The target is a cold shock domain-containing protein from Actinomycetota, possibly just one domain of it.

Target sequence: MAQTDFLTGRVTQFDRRIGLGEITDGEGRVWPFHCAMLTDGSRMIELGTAVQFRPQFHVIRDEAFEISSL

Starting nanobody, numbered sequentially along the chain like the target: QVQLQESGGGLVQPGGSLRLSCAASGDTSGIYSVGWYRQAPGHQRELVAVKRRSGITSYTESVKGRFTISRDNARKMVYLQMNSLKPEDTAVYYCNAVVFGSGGDRGGGIRYWGQGTQVTVSS

Backbone model:
């Protein structure tokens, strides 16, 4: 099912070496992401940063896309 | 649902080693990642190590080179080998898993926690 709404959450895991992280939303759901999905192009984000993101199916699960700092 | 049970905690001298174990049971087919967090008194729970289904691992900086996460899928076990222990490693250690459901009506994973096992590194 295509869902275009943005969700919000906080970055709760990020590994700078490999560019992989997780966002946890207010309901405690976990959304994996790759640093390439950060809209500012920086490929870096600090733990605890409040973000908005679009959930999208990627390969075998939903992940966070179009991630911007709030 | 996934249930997680830790074991292997205890008292150890600085410089010593411990191996924590975590037995997973229930529906483990949707596990995206397994990992270890820890919580010292008066502190928030913090990531120690994670191992993703892809095999890719991450560690918090203070434990790199000293701790190793591993997984035995056949036995449904997750391990944390802790070497060169320091008093700063004293905490309750929690096993965790992130699980994605098949056919659910909402995206995102669910994080499950064990009950915790105490590790005390005392001089």
């Amino acid at each position: 099912m295509a869902q275009t709404d943005f969700l919000t959450g906080r970055v709760t895991q990020f590994d700078r070496r490999i560019g992989l992280g997780e966002i946890t939303d207010g309901e405690g759901r976990v959304w994996p992401f790759h640093c390439a999905m950060l809209t500012d192009g920086s490929r870096m984000i600090e733990l605890g940063t409040a973000v908005q993101f679009r959930p999208q199916f990627h390969v075998i699960r939903d992940e966070a896309f179009e991630i911007s700092s709030l | 649902q996934v249930q997680l049970q830790e074991s292997g905690g205890g008292l150890v001298q600085p410089g010593g080693s411990l191996r924590l174990s975590c037995a997973a049971s229930g529906d483990t087919s949707g596990i995206y990642s397994v990992g270890w967090y820890r919580q010292a008194p008066g502190h928030q729970r913090e990531l120690v190590a994670v191992k993703r289904r892809s095999g890719i691992t991450s560690y918090t900086e203070s434990v790199k080179g000293r701790f190793t996460i591993s997984r035995d899928n056949a036995r449904k076990m997750v391990y944390l080998q802790m070497n060169s222990l320091k008093p700063e490693d004293t905490a309750v250690y929690y096993c965790n898993a992130v699980v994605f459901g098949s056919g659910g009506d909402r995206g995102g994973g669910i994080r499950y926690w064990g009950q915790g096992t105490q590790v005390t590194v005392s001089s």

Nothing here is measured in a lab: the structures and the effect of every mutation are computed predictions.

What happens when the nanobody's CDR3 carries R111A? The mutant comes out behind the baseline, here the starting design, in the prediction. R111 forms a salt bridge with the target's E22 and lies against its V30, whereas the alanine mutant cannot be placed with confidence. Alanine has neither arginine's charge nor its reach, and both may matter here.

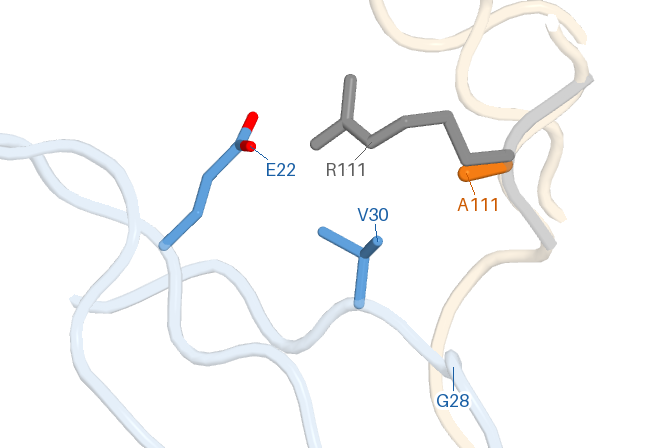
R111A near the target's E22, G28 and V30, with the old side chain in gray, the new one in orange and target residues in blue. These views use one predicted model apiece and draw its polar contacts as dashes; the text follows the consensus of the predictions, so the two can differ.

How does I110E, one position earlier in CDR3, fare? It is a poorer predicted binder. I110 rests against the target's R29, and with glutamate the binding arrangement becomes uncertain. An acid beside an arginine sounds attractive, but arginine also has a hydrocarbon stem, which may be better served by a nonpolar neighbor.

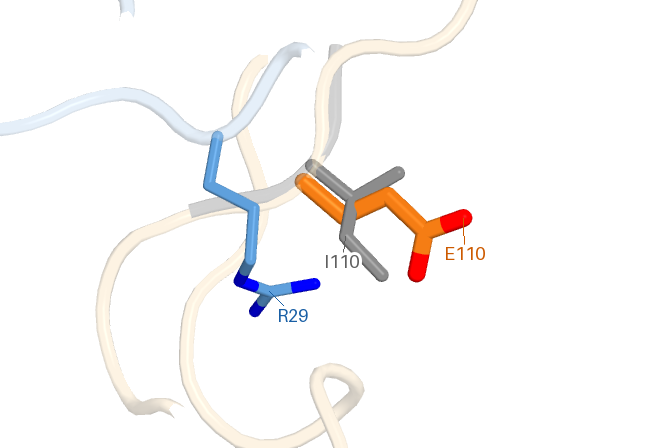
I110E beside the target's R29.

What about a larger side chain in CDR2, with V50Y? This mutation is predicted to be deleterious. V50 only grazes the target's Q13, while tyrosine sits against it, and the nanobody's R52 loses its hydrogen bond to that same glutamine. The ring may disturb the local fit, so a closer contact need not be a gain.

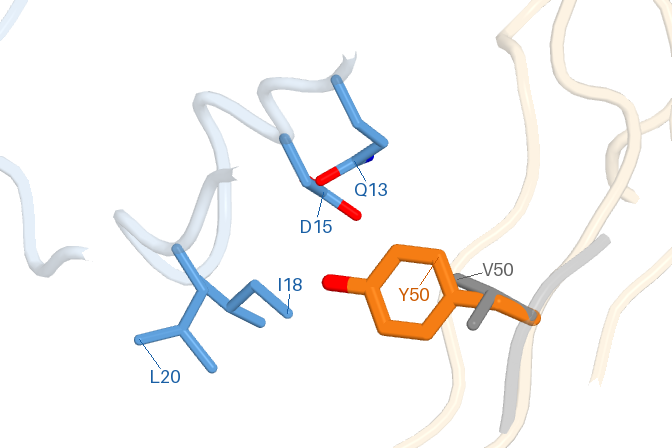
V50Y with the target's Q13, D15, I18 and L20.

Does I56V, also in CDR2, make a difference? It is predicted to be about neutral, and the baseline keeps isoleucine. I56 leans on the target's L20; the shorter valine gives up that contact and just brushes the target's I18. This suggests that the position tolerates a slightly smaller hydrophobic side chain.

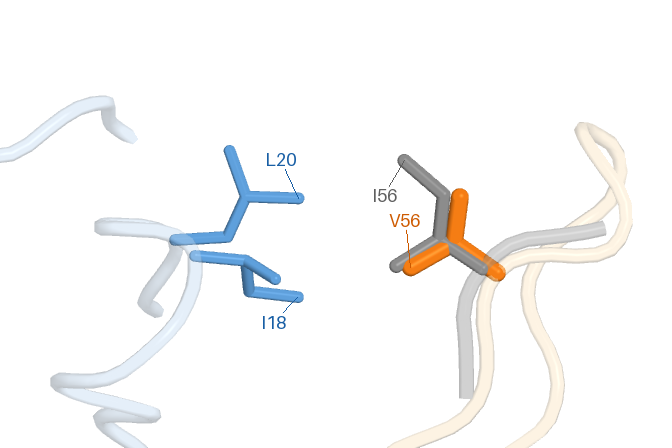
I56V next to the target's I18 and L20.

Where does S58V, further along CDR2, leave the design? It comes out behind in the prediction. S58 nestles against the target's D15 and hydrogen-bonds to it, but the valine mutant has no reliable modelled position. Valine is bulkier and has no hydroxyl, which probably makes it a poor partner for a carboxylate.

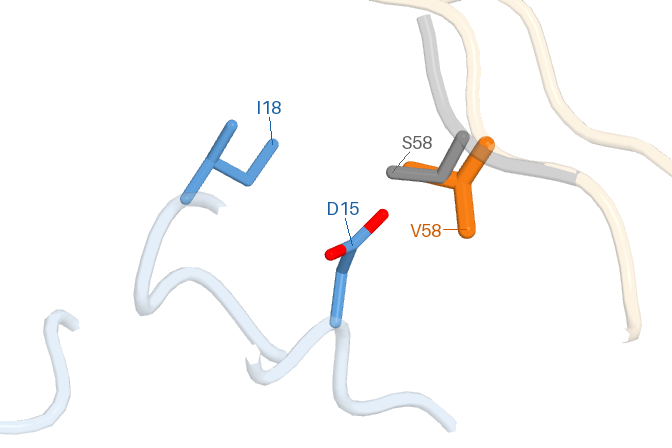
S58V near the target's D15 and I18.

How does the design respond to R52M in CDR2? The mutant is a far poorer predicted binder. R52 hydrogen-bonds to the target's Q13 and lies along its L20, and with methionine the complex is no longer modelled with confidence. Methionine is long and flexible too, so the loss of arginine's charged, polar tip is a plausible cause.

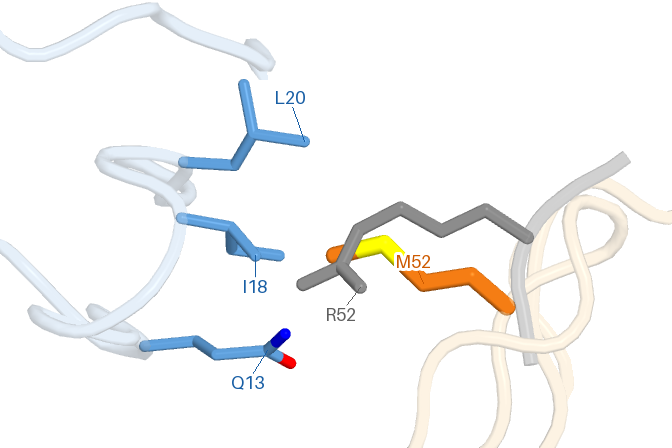
R52M with the target's Q13, I18 and L20.

And what of S58R? The prediction puts it behind the baseline. Arginine could in principle replace serine's hydrogen bond to the target's D15 with a salt bridge, yet no dependable arrangement emerges. Taken with the valine result, this hints that the site needs a small side chain as well as a suitable polar group.

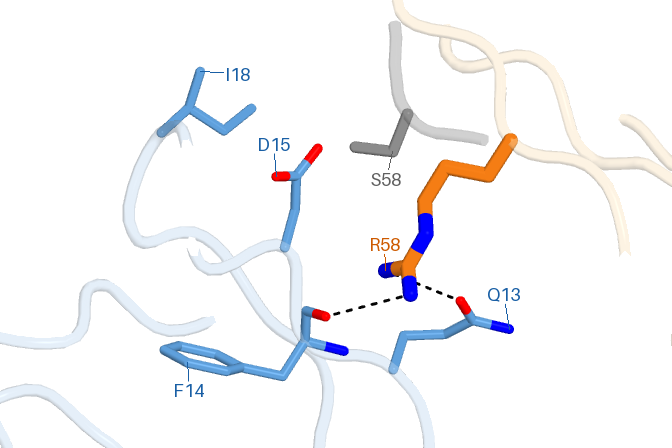
S58R among the target's Q13, F14, D15 and I18.

What does S33D do in CDR1? It comes out ahead in the prediction and becomes the new baseline. S33 has only a glancing contact with the target's E22, and aspartate puts a like charge near that glutamate. Meanwhile, the nanobody's Y32 trades the target's P32 for its I60, and the nanobody's R52 loses its hydrogen bond to Q13. These contacts do not readily explain the gain, although the target's nearby R61 might offset the repulsion. They do show that a design can improve without the R52 hydrogen bond, so its loss is unlikely to be the whole story for V50Y or R52M.

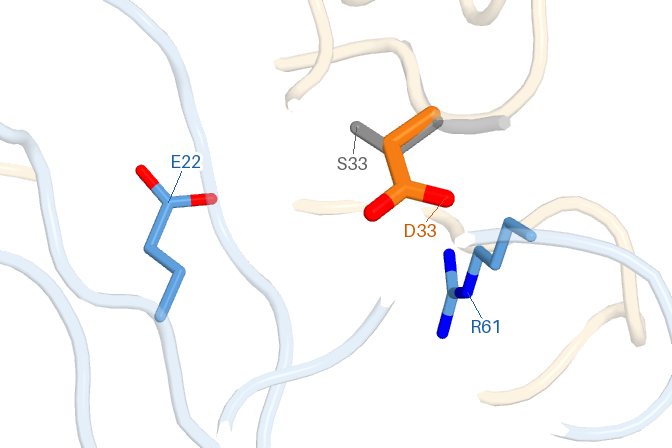
S33D with the target's E22 and R61.

With D33 in place, what is the effect of R106D in CDR3? It is predicted to be strongly deleterious. In this baseline, R106 lies against the target's F57 and D62 and forms a salt bridge with the latter. Aspartate loses those contacts and sets its own negative charge near D62. Turning attraction into repulsion is the likely cost.

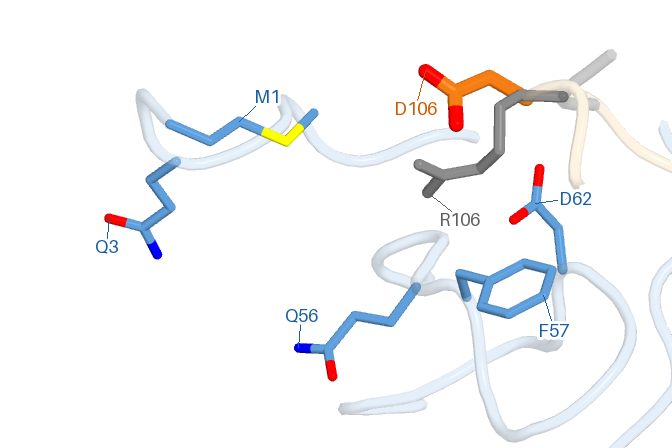
R106D near the target's F57 and D62, with M1, Q3 and Q56 also drawn.

What follows from G109W in CDR3? This mutant falls far behind in the prediction. G109 and the target's V30 share a backbone-to-backbone hydrogen bond, the kind that pairs protein strands. With tryptophan, no trustworthy placement is found, perhaps because so large a ring stops the two backbones from meeting.

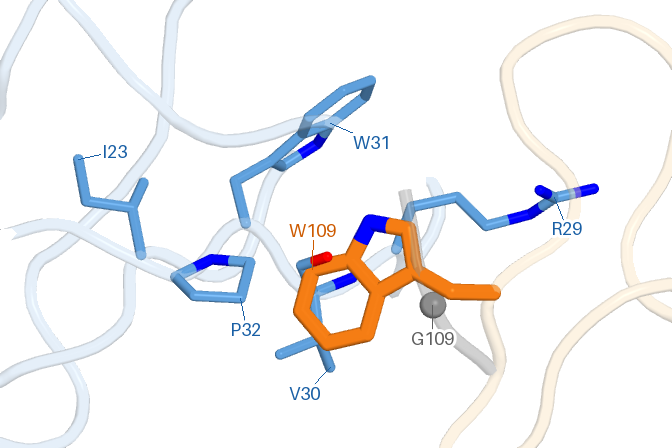
G109W, laid onto the earlier design's pose, with the target's I23, R29, V30, W31 and P32.

How does a flexible, charged side chain do there, in G109R? It too is a much poorer predicted binder than the baseline. Where glycine pairs with the backbone of the target's V30, arginine leaves the docking in doubt. Flexibility and charge do not appear to make up for the added bulk.

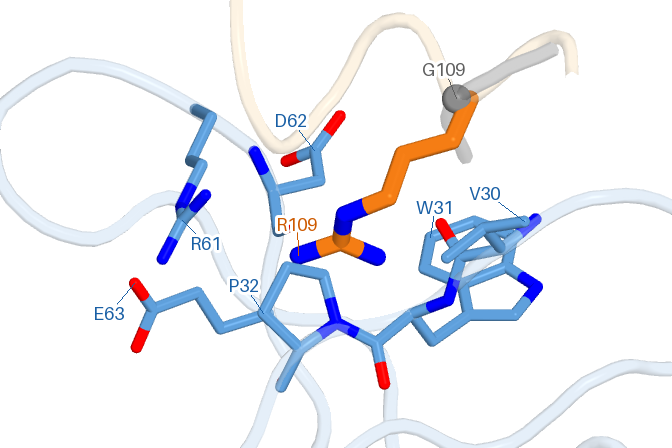
G109R, laid onto the earlier design's pose, with the target's V30, W31, P32, R61, D62 and E63.

What about G109Y? The mutation is predicted to be highly deleterious. Again, glycine's backbone bond to the target's V30 gives way to an uncertain complex. Tyrosine offers a ring and a hydroxyl, but these are probably of little use if the loop cannot settle against the target.

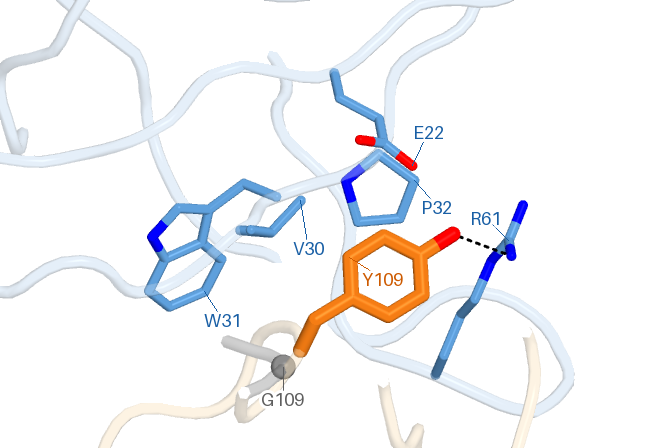
G109Y with the target's E22, V30, W31, P32 and R61.

Back in CDR1, how does Y32Q compare? It is predicted to be beneficial, and the baseline now carries both D33 and Q32. Y32 rests against the target's I60 and R61. Glutamine keeps those contacts while adding hydrogen bonds to R61 and to the backbone of I60, and the nanobody's R53 also comes to lie against I60. A slim, flexible amide seems able to reach polar partners that the rigid ring does not.

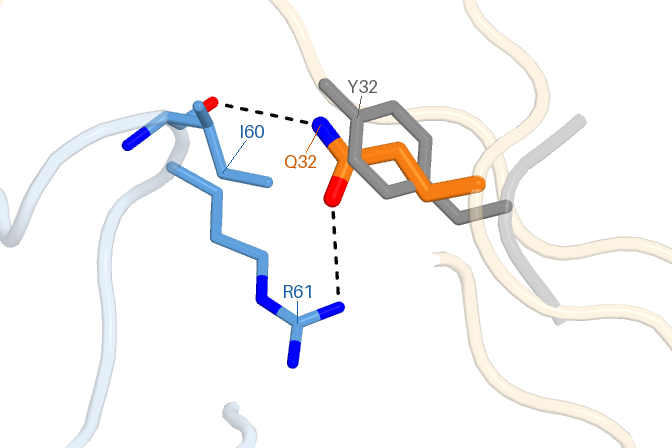
Y32Q beside the target's I60 and R61.

On this baseline, what does adding a single methyl group with G109A do? The mutant comes out far behind in the prediction. Glycine still makes its backbone bond to the target's V30, and even alanine leaves the nanobody without a well-defined placement. Since small and large replacements fare alike, the site may have no room for a side chain, or the loop may need a backbone shape that only glycine adopts easily.

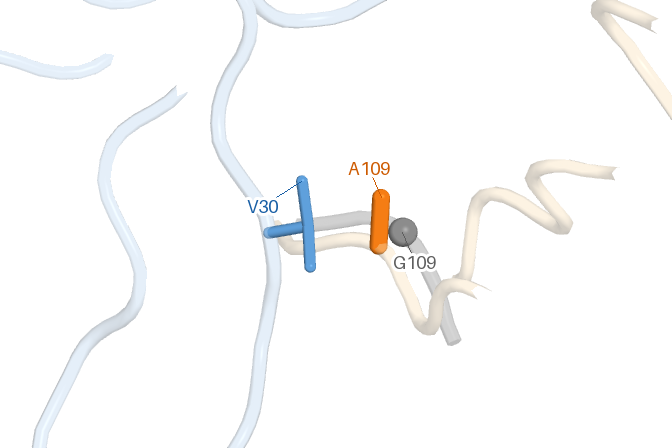
G109A next to the target's V30.

Where does S58D in CDR2 land? It is a far poorer predicted binder. Aspartate still touches the target's D15, but serine's hydrogen bond is replaced by a meeting of like charges. Elsewhere, the nanobody's I56 gains contact with the target's I18, its R52 leaves L20, and its Q32 loses the bond to the I60 backbone. Repulsion probably unsettles the wider interface. Compare S33D, which also brings two acids together: a like charge may cost more where it replaces a direct hydrogen bond.

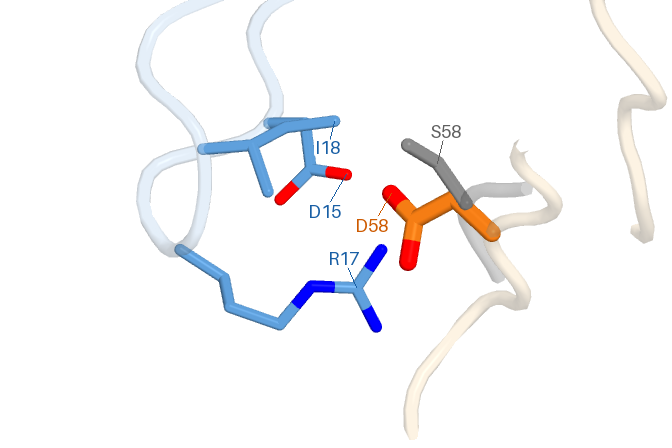
S58D with the target's D15, R17 and I18.

How does R106V in CDR3 turn out? It is predicted to be deleterious. In the current baseline, R106 only skims the target's F57 and D62, while valine lies against the target's R29 instead. Such light contacts do not fully explain the loss. Both replacements tried here remove a long, positive side chain near D62, so that feature may help even without a direct salt bridge.

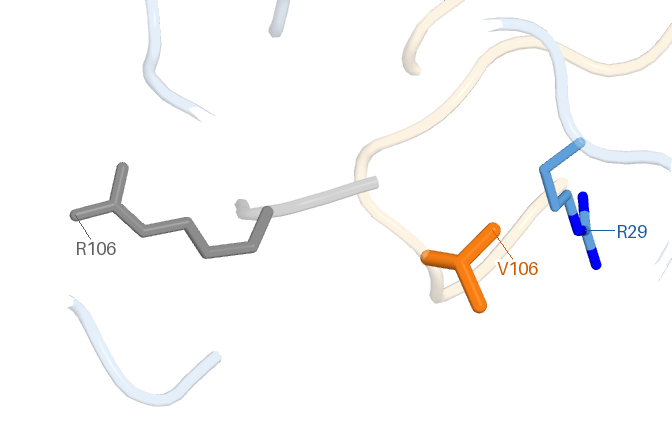
R106V near the target's R29, with the old binder laid onto the new pose.

The best design overall carries S33D and Y32Q. It is a far better predicted binder than the starting nanobody, and its interface is modelled with confidence.

Final sequence: QVQLQESGGGLVQPGGSLRLSCAASGDTSGIQDVGWYRQAPGHQRELVAVKRRSGITSYTESVKGRFTISRDNARKMVYLQMNSLKPEDTAVYYCNAVVFGSGGDRGGGIRYWGQGTQVTVSS

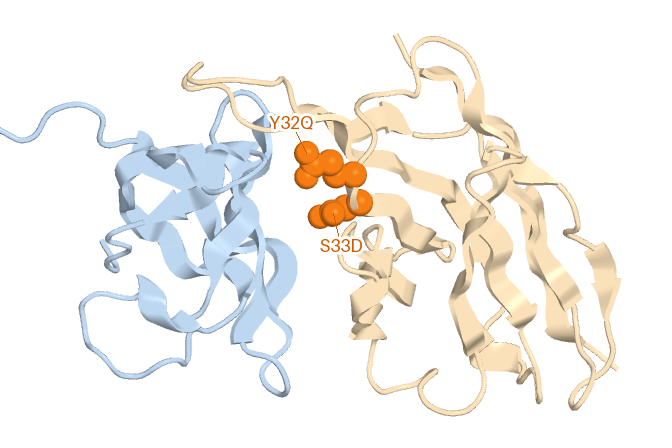
The whole final complex, with the target in pale blue, the nanobody in pale orange and the side chains that differ from the start as orange spheres.

What, then, does this target want from a binder? The predictions favor a CDR3 that runs close along the target's R29 and V30. That means glycine at nanobody position 109 for backbone pairing, nonpolar I110 against R29, and R111 reaching across V30 to E22, with arginine also kept at 106 near D62. The nanobody's V98 and F100 add hydrophobic contacts, the first with V30 and the second with P32 and R61, though neither is varied here.

In CDR1, the predictions favor glutamine at 32, hydrogen-bonding to the target's I60 and R61, and aspartate at 33. In the final model D33 forms a salt bridge with R61, which may compensate for its nearness to E22. In CDR2, they favor a small hydroxyl at 58 facing the target's D15, arginine at 52 against L20, and either isoleucine or valine at 56.

They disfavor every side chain tried at 109, tyrosine in place of V50, the loss of arginine at 52, 106 or 111, and valine or arginine at 58. Acids at 58, 106 and 110 are also predicted to weaken binding, most sharply where they face the target's D15 or D62.